The binder covers the exposed edge of a β-sheet in an AMIN domain-containing protein from Aliarcobacter butzleri, along with the hydrophobic surface beside that edge. It is a 72-residue minibinder that lays one of its own strands against the target's, extending the sheet. All structures and outcomes here come from computational prediction, and real binding may differ.

Target sequence: MTTKNILPFVKIEFNDNKILIHTTHEMFKKFSIEKEKKLALDFKGKVSFNSKKDNLTSKNFKSVAVGNHEKAGFFRVAVELANKPSKYSV

Starting binder: SDEELEELLRRFPLPEGYIGFVIPQRREGDTTVVLIVVARPEKNMSRREVRRARRELLRDLREFLAEGAAAQ

Computed backbone of the complex, before any changes:
Amino acid sequence: MTTKNILPFVKIEFNDNKILIHTTHEMFKKFSIEKEKKLALDFKGKVSFNSKKDNLTSKNFKSVAVGNHEKAGFFRVAVELANKPSKYSV
Amino acid sequence: SDEELEELLRRFPLPEGYIGFVIPQRREGDTTVVLIVVARPEKNMSRREVRRARRELLRDLREFLAEGAAAQ
Repeated sequence: MTTKNILPFVKIEFNDNKILIHTTHEMFKKFSIEKEKKLALDFKGKVSFNSKKDNLTSKNFKSVAVGNHEKAGFFRVAVELANKPSKYSV
Repeated sequence: SDEELEELLRRFPLPEGYIGFVIPQRREGDTTVVLIVVARPEKNMSRREVRRARRELLRDLREFLAEGAAAQ
């Protein structure tokens, strides 16, 4: 497992198929954004910070971004999944 | 509870190209921990292979929840 401190209040531990997200704030919403291959997790809290994105070295996880929605009273952790295996056609 | 675990797997929509993933949360003191586990079929997985992958995800979920209970 690799550890990254994305923000002082958001830490992740990850490998090729798992991510653990650690934060001092409670998750209240989760959903997927199919078009962007992202999983979104919303955490309660008005926190002032600059949104941040880190690329990951992982088979299945491409990046993690923490977006500031302070005026709405939450922040969002968005995990981008790697592009699916090529079920390509030509 | 196995029923609760199966429900967590059924209710979360799977992104295309991925099978079985889980987003539970637990507390460790004043820290919230959320688990994401993904499995991506390498090719055309059979129904048997999909069932096995789901059983493995359920095992990971049980371990995550058991660790949370032990840490509290």

At the start, binder residues Thr32, Val34, Ile36 and Val38 form backbone hydrogen bonds with target Thr23, Ile21, Ile19 and Asn17, respectively. The side chains of Val34, Ile36 and Val38 point toward a surface that includes target Met27, Phe43, Val79 and Phe61. On the other face of the strand, binder Val33, Leu35 and Val37 lie over target His22, Leu20 and Lys18. Each round mutates the current lead, the best binder so far, beginning with this one.

## Round 1: Leu8Glu and Val37Arg

With Leu8Glu and Val37Arg, the binder scores above the starting design. Position 8, in the first helix, makes no lasting contact with either side chain. On the pairing strand, Val37 touches only target Lys18, whereas Arg37 lies against Asn17 as well. Arginine beside lysine looks unpromising, but its long stem can pack while the charged tip reaches solvent. That is a plausible source of the gain, although the mutations are not separated. Both are carried forward.

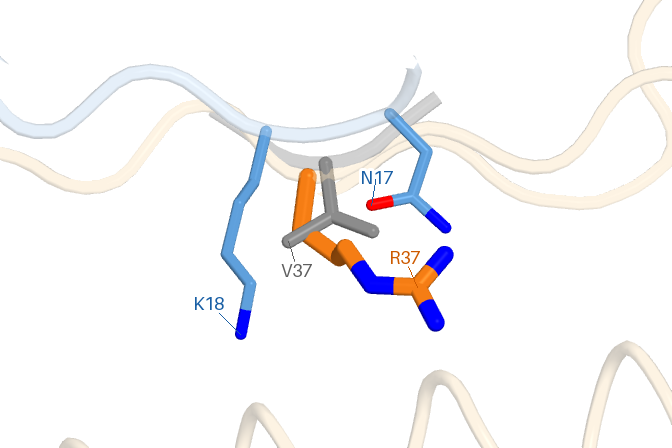
Val37Arg beside target Asn17 and Lys18, with the old side chain in gray, the new one in orange and target residues in blue. Dashes in these pictures mark polar contacts in a single prediction; a bond that most other predictions lack is treated as absent in the text.

## Round 2: Arg37Val and Val38Arg

Arg37Val with Val38Arg scores far below the current lead. The pose shifts, and Val37 takes over the former role of Val38, hydrogen bonding to the backbone of target Asn17 and contacting Asn60 and Phe61. Arg38 only grazes Asn17. The strand appears to slip locally, as though the site by Phe61 prefers a compact hydrophobic group to a long charged one.

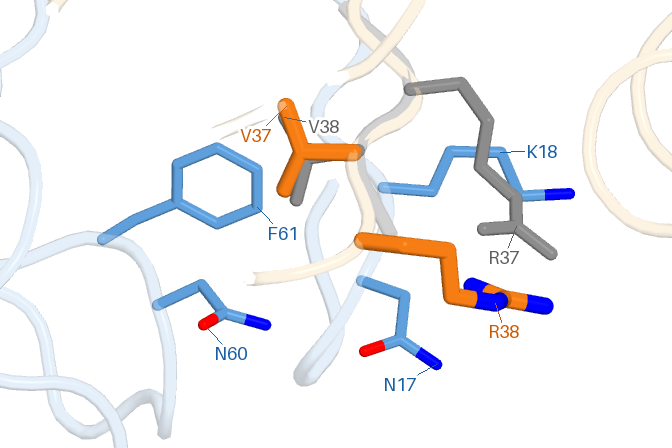
Arg37Val and Val38Arg with target Asn17, Lys18, Asn60 and Phe61.

## Round 3: Arg11Tyr and Gly20Glu

The pairing of Arg11Tyr and Gly20Glu scores above the current lead. Arg11, in the first strand, sits near the like charge of target Lys30, and tyrosine removes that repulsion without making a steady contact itself. Position 20, in the second strand, stays clear of the target. Meanwhile binder Phe12 moves from target Lys30 and Phe31 to Ile33, Glu34 and Lys37. Charge relief or this repacking could help, but neither mutation can be credited alone. Both join the lead.

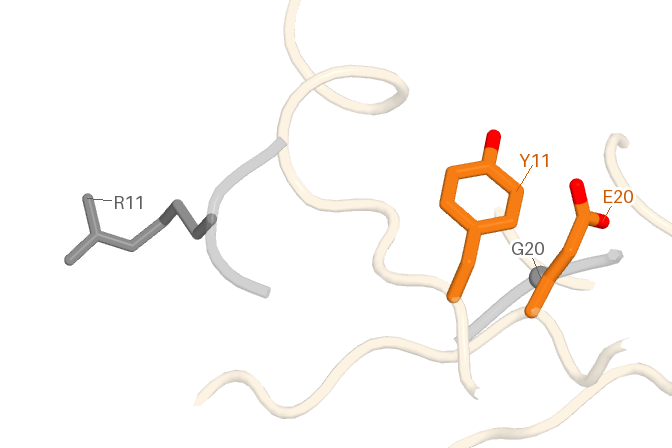
Arg11Tyr and Gly20Glu, with the old binder laid onto the new pose and no target residue close enough to draw.

## Round 4: Arg37Gln

On its own, Arg37Gln scores far below the current lead. Glutamine keeps the contact with target Lys18 but loses Asn17. This single change shows that arginine matters here, perhaps through its reach to Asn17, though the drop is large for such a modest difference in contacts.

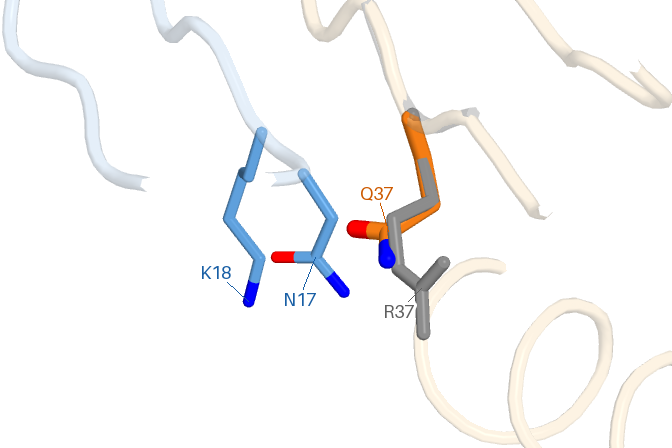
Arg37Gln next to target Asn17 and Lys18.

## Round 5: Phe21Tyr and Asp60Glu

Phe21Tyr plus Asp60Glu scores below the current lead. Locally, both look attractive. Tyr21, in the second strand, adds target Phe61 and Leu81 to the existing contact with Leu39. Glu60, in the second helix, forms a salt bridge with target Lys18, which Asp60 hardly reaches. However, the pose shifts and binder Phe12 leaves target Ser32, Ile33 and Glu34, so the local gains may come at a cost to the overall fit.

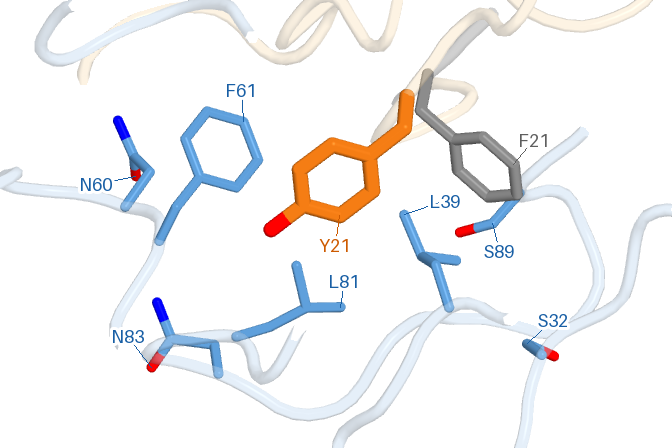
Phe21Tyr amid target residues including Leu39, Phe61 and Leu81.

## Round 6: Arg27Tyr

Arg27Tyr scores about level with the current lead, which is retained. In the third strand, Arg27 brushes target Thr24, and Tyr27 just as lightly brushes Glu26. The position seems too peripheral for this exchange of charge for a ring to matter.

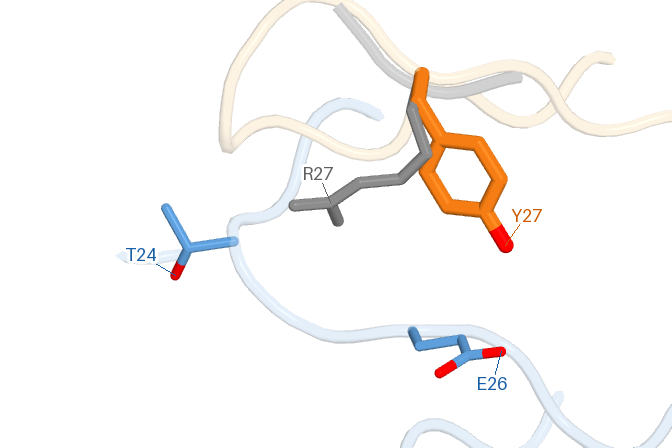
Arg27Tyr near target Thr24 and Glu26.

## Round 7: Phe12Leu and Arg37Tyr

Combining Phe12Leu with Arg37Tyr gives a design that scores far below the current lead. Phe12 lies across a patch running from target Ser32 to Leu39 and over to Leu81, but in the shifted pose Leu12 has no stable partner. Binder Ile23 and Gln25 also lose their packing and hydrogen bond, respectively, with target Met27. Tyr37, like glutamine, keeps target Lys18 and misses Asn17. Given round 4, losing arginine could be enough to explain the fall.

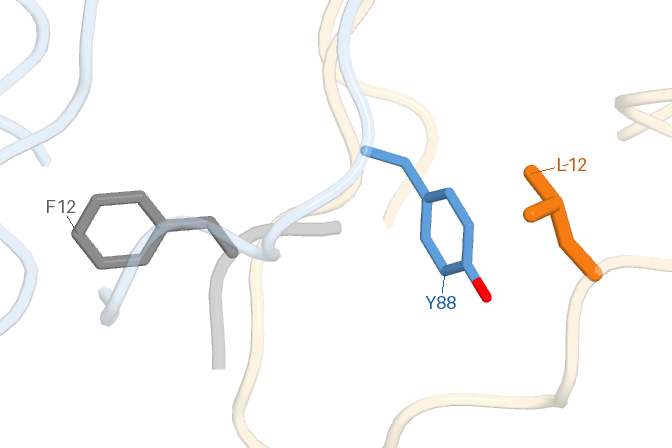
Phe12Leu near target Tyr88, with the old binder laid onto the new pose.

## Round 8: Arg27Leu and Leu35Phe

The variant carrying Arg27Leu and Leu35Phe scores far below the current lead. Leu27 gives up only a faint touch on the target. Phe35 meets the same partners as leucine, target Lys18 and Leu20, yet the pose moves and binder Phe12 loses target Ile33, Glu34 and Lys37. Since position 27 tolerates tyrosine, the likelier cause is a rigid ring fitting awkwardly in the middle of the pairing strand.

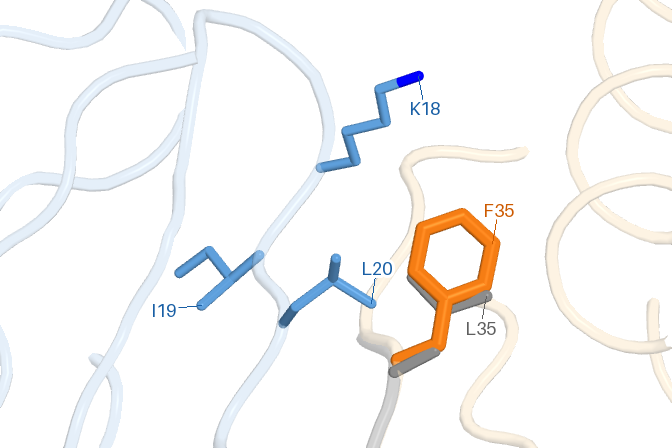
Leu35Phe against target Lys18, Ile19 and Leu20.

## Round 9: Ile36Asn and Glu42Pro

Ile36Asn together with Glu42Pro scores far below the current lead. No reliable pose emerges, so only the old contacts can guide us. Ile36 pairs with the backbone of target Ile19 and nestles against Leu41, Phe61 and Val79, where a polar amide would find few hydrogen bond partners. Proline cannot make the salt bridge that Glu42 forms with target Lys84, and it constrains the backbone. Either could be responsible.

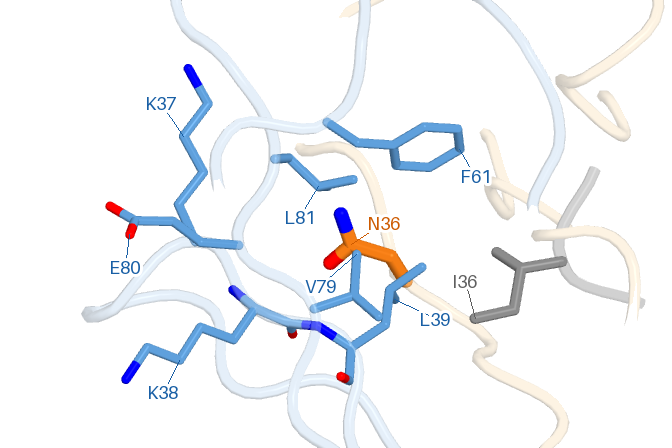
Ile36Asn near target Leu39, Phe61, Val79 and Leu81, with the variant laid onto the earlier design's pose.

## Round 10: Phe12Ile

With Phe12Ile, the design scores roughly even with the current lead. Isoleucine keeps target Ser32, Glu34, Lys37 and Leu81 while letting go of Ile33 and Leu39, and binder Ile19 picks up target Leu81. A smaller hydrophobic group is apparently enough here. The lead keeps Phe12.

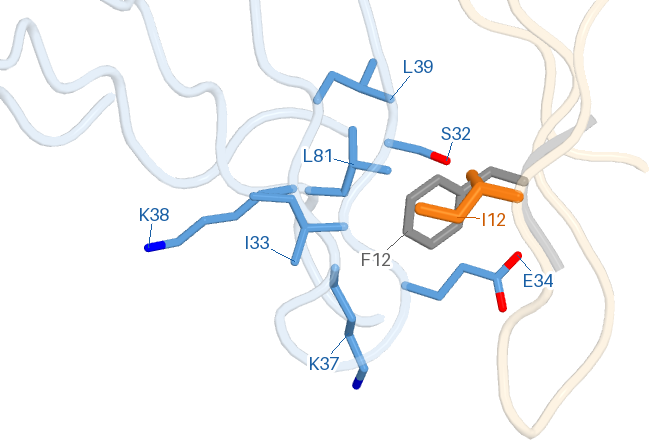
Phe12Ile in the patch around target Ser32, Glu34, Lys37 and Leu81.

## Round 11: Leu35Thr and Val38His

Leu35Thr and Val38His yield a binder that scores far below the current lead. The complex cannot be placed with confidence. Threonine offers less hydrophobic surface than leucine for covering target Lys18 and Leu20, while histidine is bulkier and more polar than the valine beside target Asn60 and Phe61. Both faces of the pairing strand change at once, so the cause remains open.

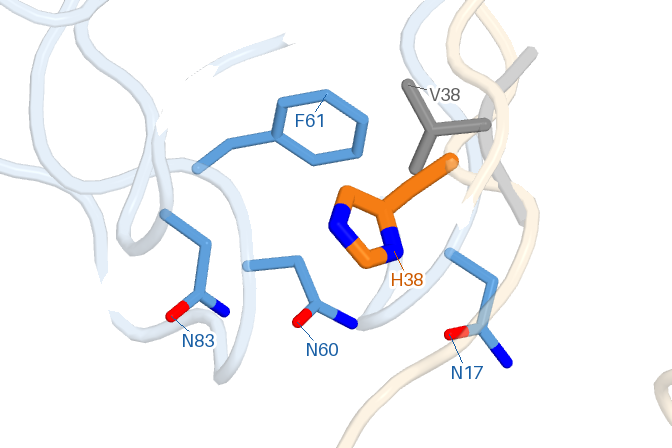
Val38His by target Asn17, Asn60, Phe61 and Asn83.

## Round 12: Leu35Asn and Val38Ala

Leu35Asn with Val38Ala scores far below the current lead. Asn35 still touches target Leu20 but loses Lys18. Ala38 preserves the backbone hydrogen bond to target Asn17 but falls short of Asn60 and Phe61. The pose shifts, again drawing binder Phe12 off part of its patch. Backbone pairing at this end seems insufficient without side chains that fill the space around it.

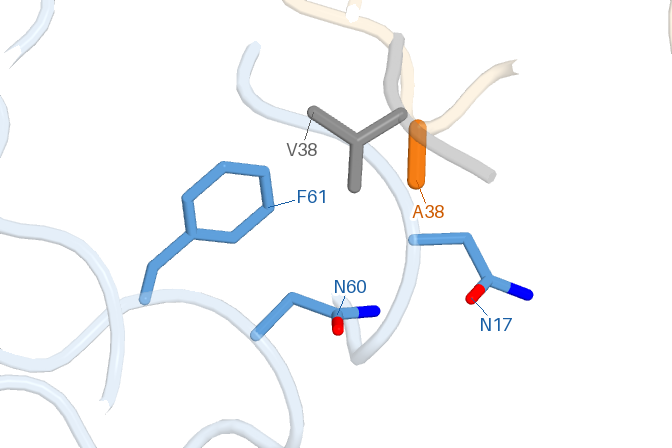
Val38Ala with target Asn17, Asn60 and Phe61.

## Round 13: Gln25Met and Leu35Met

The double mutation Gln25Met and Leu35Met scores below the current lead. In the third strand, Met25 still rests on target Met27 but cannot make glutamine's hydrogen bond to that residue's backbone. Met35 retains target Lys18 and Leu20. The pose shifts and binder Phe12 loses target Ser32, Ile33 and Glu34. The missing hydrogen bond or the more flexible side chain at 35 may account for the decline.

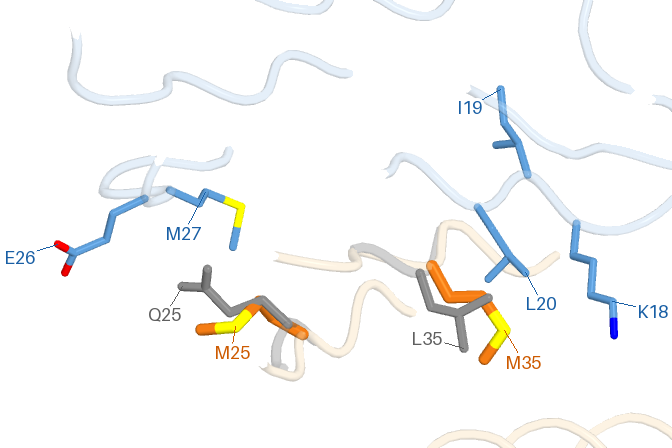
Gln25Met and Leu35Met with target Glu26, Met27, Lys18, Ile19 and Leu20.

## Round 14: Pro41Ile

Pro41Ile scores above the current lead and is carried forward. Neither residue makes a steady target contact, so direct packing does not explain the gain. Position 41 lies farther along the pairing strand, where isoleucine restores a backbone NH and suits β-structure better than proline, which may steady the binder. Elsewhere, binder Ile19 gains target Leu81, and Phe12 loses target Ile33 and Leu39. Binder Arg10 settles against target Lys30, so a like charge there is evidently tolerable.

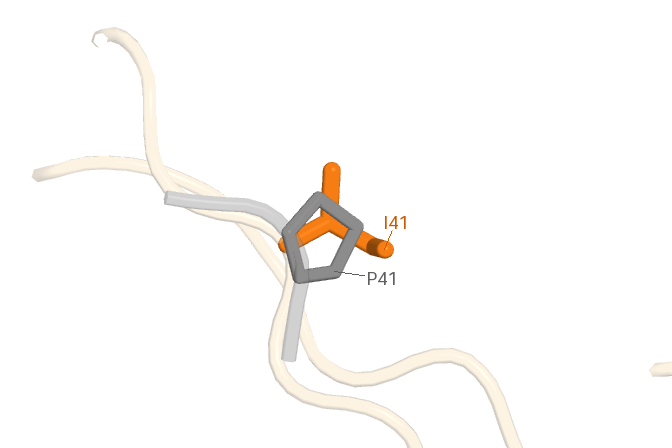
Pro41Ile, with no target residue close enough to draw.

## Round 15: Phe12Leu

Tried alone, Phe12Leu scores about the same as the current lead, which stays unchanged. Leucine holds target Glu34 and Lys37 but releases Ser32 and Leu81, while binder Leu14 comes against target Lys37. This points further toward Arg37Tyr as the problem in round 7, although the lead has changed since then.

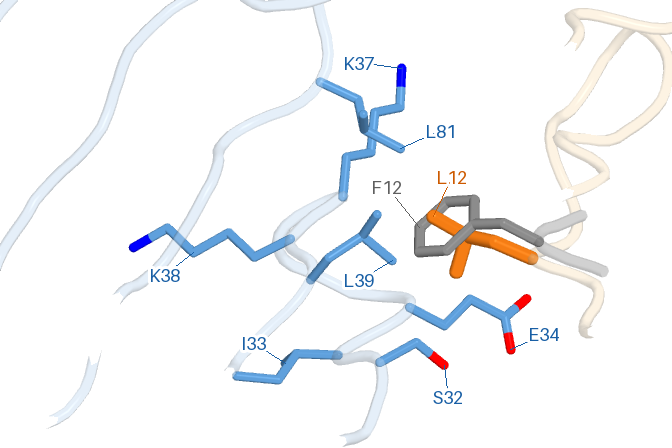
Phe12Leu among target Ser32, Glu34, Lys37 and Leu81.

## Round 16: Phe12Lys and Asp60Ile

A binder with Phe12Lys and Asp60Ile scores far below the current lead. Lys12 touches target Glu34 and hydrogen bonds to its backbone, but abandons Ser32, Lys37 and Leu81. Ile60 loses aspartate's slight contact with target Lys18. Because isoleucine and leucine both serve at 12, a positive charge near target Lys37 is a reasonable suspect, but removing the acid at 60 may also contribute.

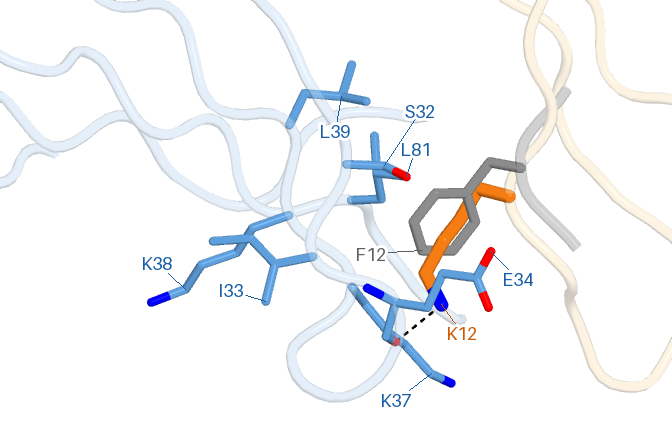
Phe12Lys near target Ser32, Glu34, Lys37 and Leu81.

## Round 17: Thr32Ile

Thr32Ile scores on a par with the current lead and is not adopted. At the start of the pairing strand, the backbone hydrogen bond to target Thr23 survives. Threonine's bond to the backbone of target His25 gives way to packing against Thr23, His25 and Glu26, apparently an even trade.

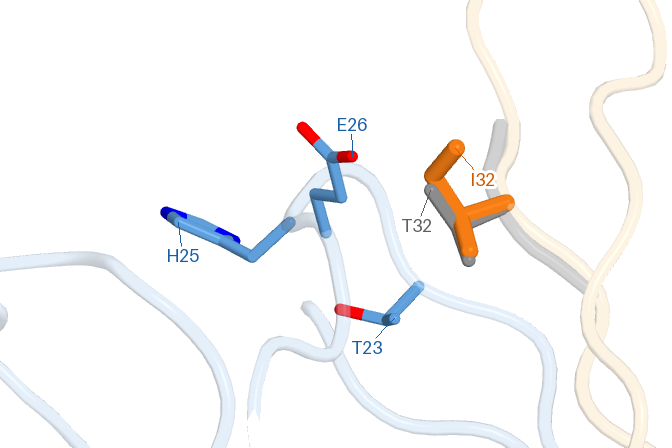
Thr32Ile against target Thr23, His25 and Glu26.

## Round 18: Thr32His

Thr32His scores about level with the current lead, so threonine stays. Histidine also keeps the backbone pairing with target Thr23 and exchanges the His25 hydrogen bond for packing on His25 and Glu26. With such different side chains accepted, the backbone seems to do the main work here.

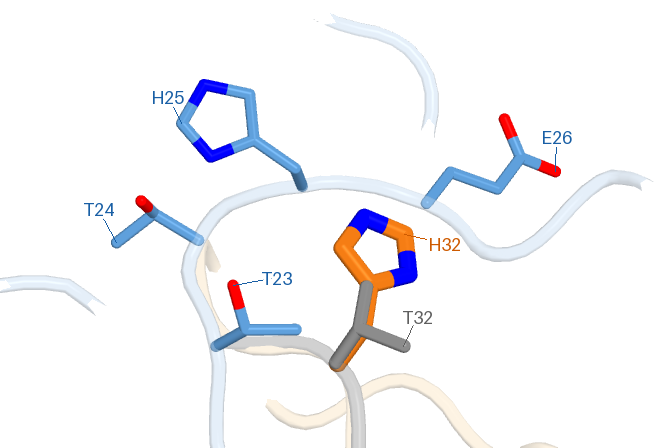
Thr32His beside target Thr23, Thr24, His25 and Glu26.

## The resulting design

The best design is the lead from round 14, carrying Leu8Glu, Arg11Tyr, Gly20Glu, Val37Arg and Pro41Ile. It scores far above the start, and its interface is predicted with confidence.

Final binder: SDEELEEELRYFPLPEGYIEFVIPQRREGDTTVVLIRVARIEKNMSRREVRRARRELLRDLREFLAEGAAAQ

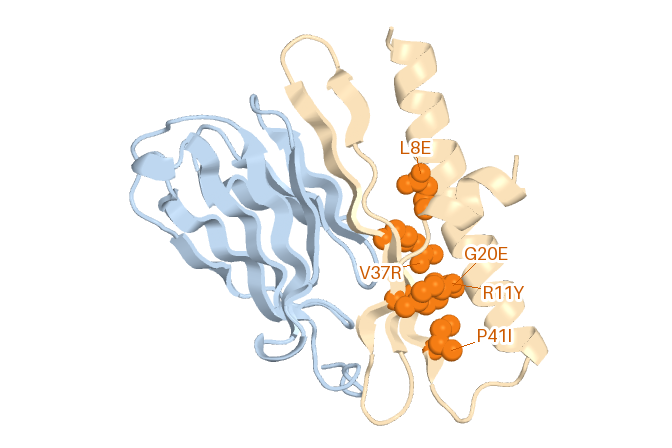
The whole final complex, with the target in pale blue, the binder in pale orange and side chains that differ from the start as orange spheres.

The predictions favor a binder strand paired in register with target Asn17 through Thr23. On one face, binder Val34, Ile36 and Val38 supply branched hydrophobic groups for target Met27, Leu41, Phe43 and Phe61. On the other, they favor Leu35 over target Lys18 and Leu20, and Arg37 reaching to target Asn17. The preference for arginine over glutamine is tested directly. Those at 35, 36 and 38 rest on paired mutations, and Val34 is never varied.

Around this core, the predictions favor a hydrophobic residue at binder position 12, aromatic or not, and isoleucine over proline at 41. Binder Gln25, with its hydrogen bond to target Met27, seems worth keeping, while positions 27 and 32 allow some latitude. The changes to avoid appear to be polar replacements at 35, 36 or 38, a marked change of size at 35 or 38, and new local contacts that displace the rest of the binder.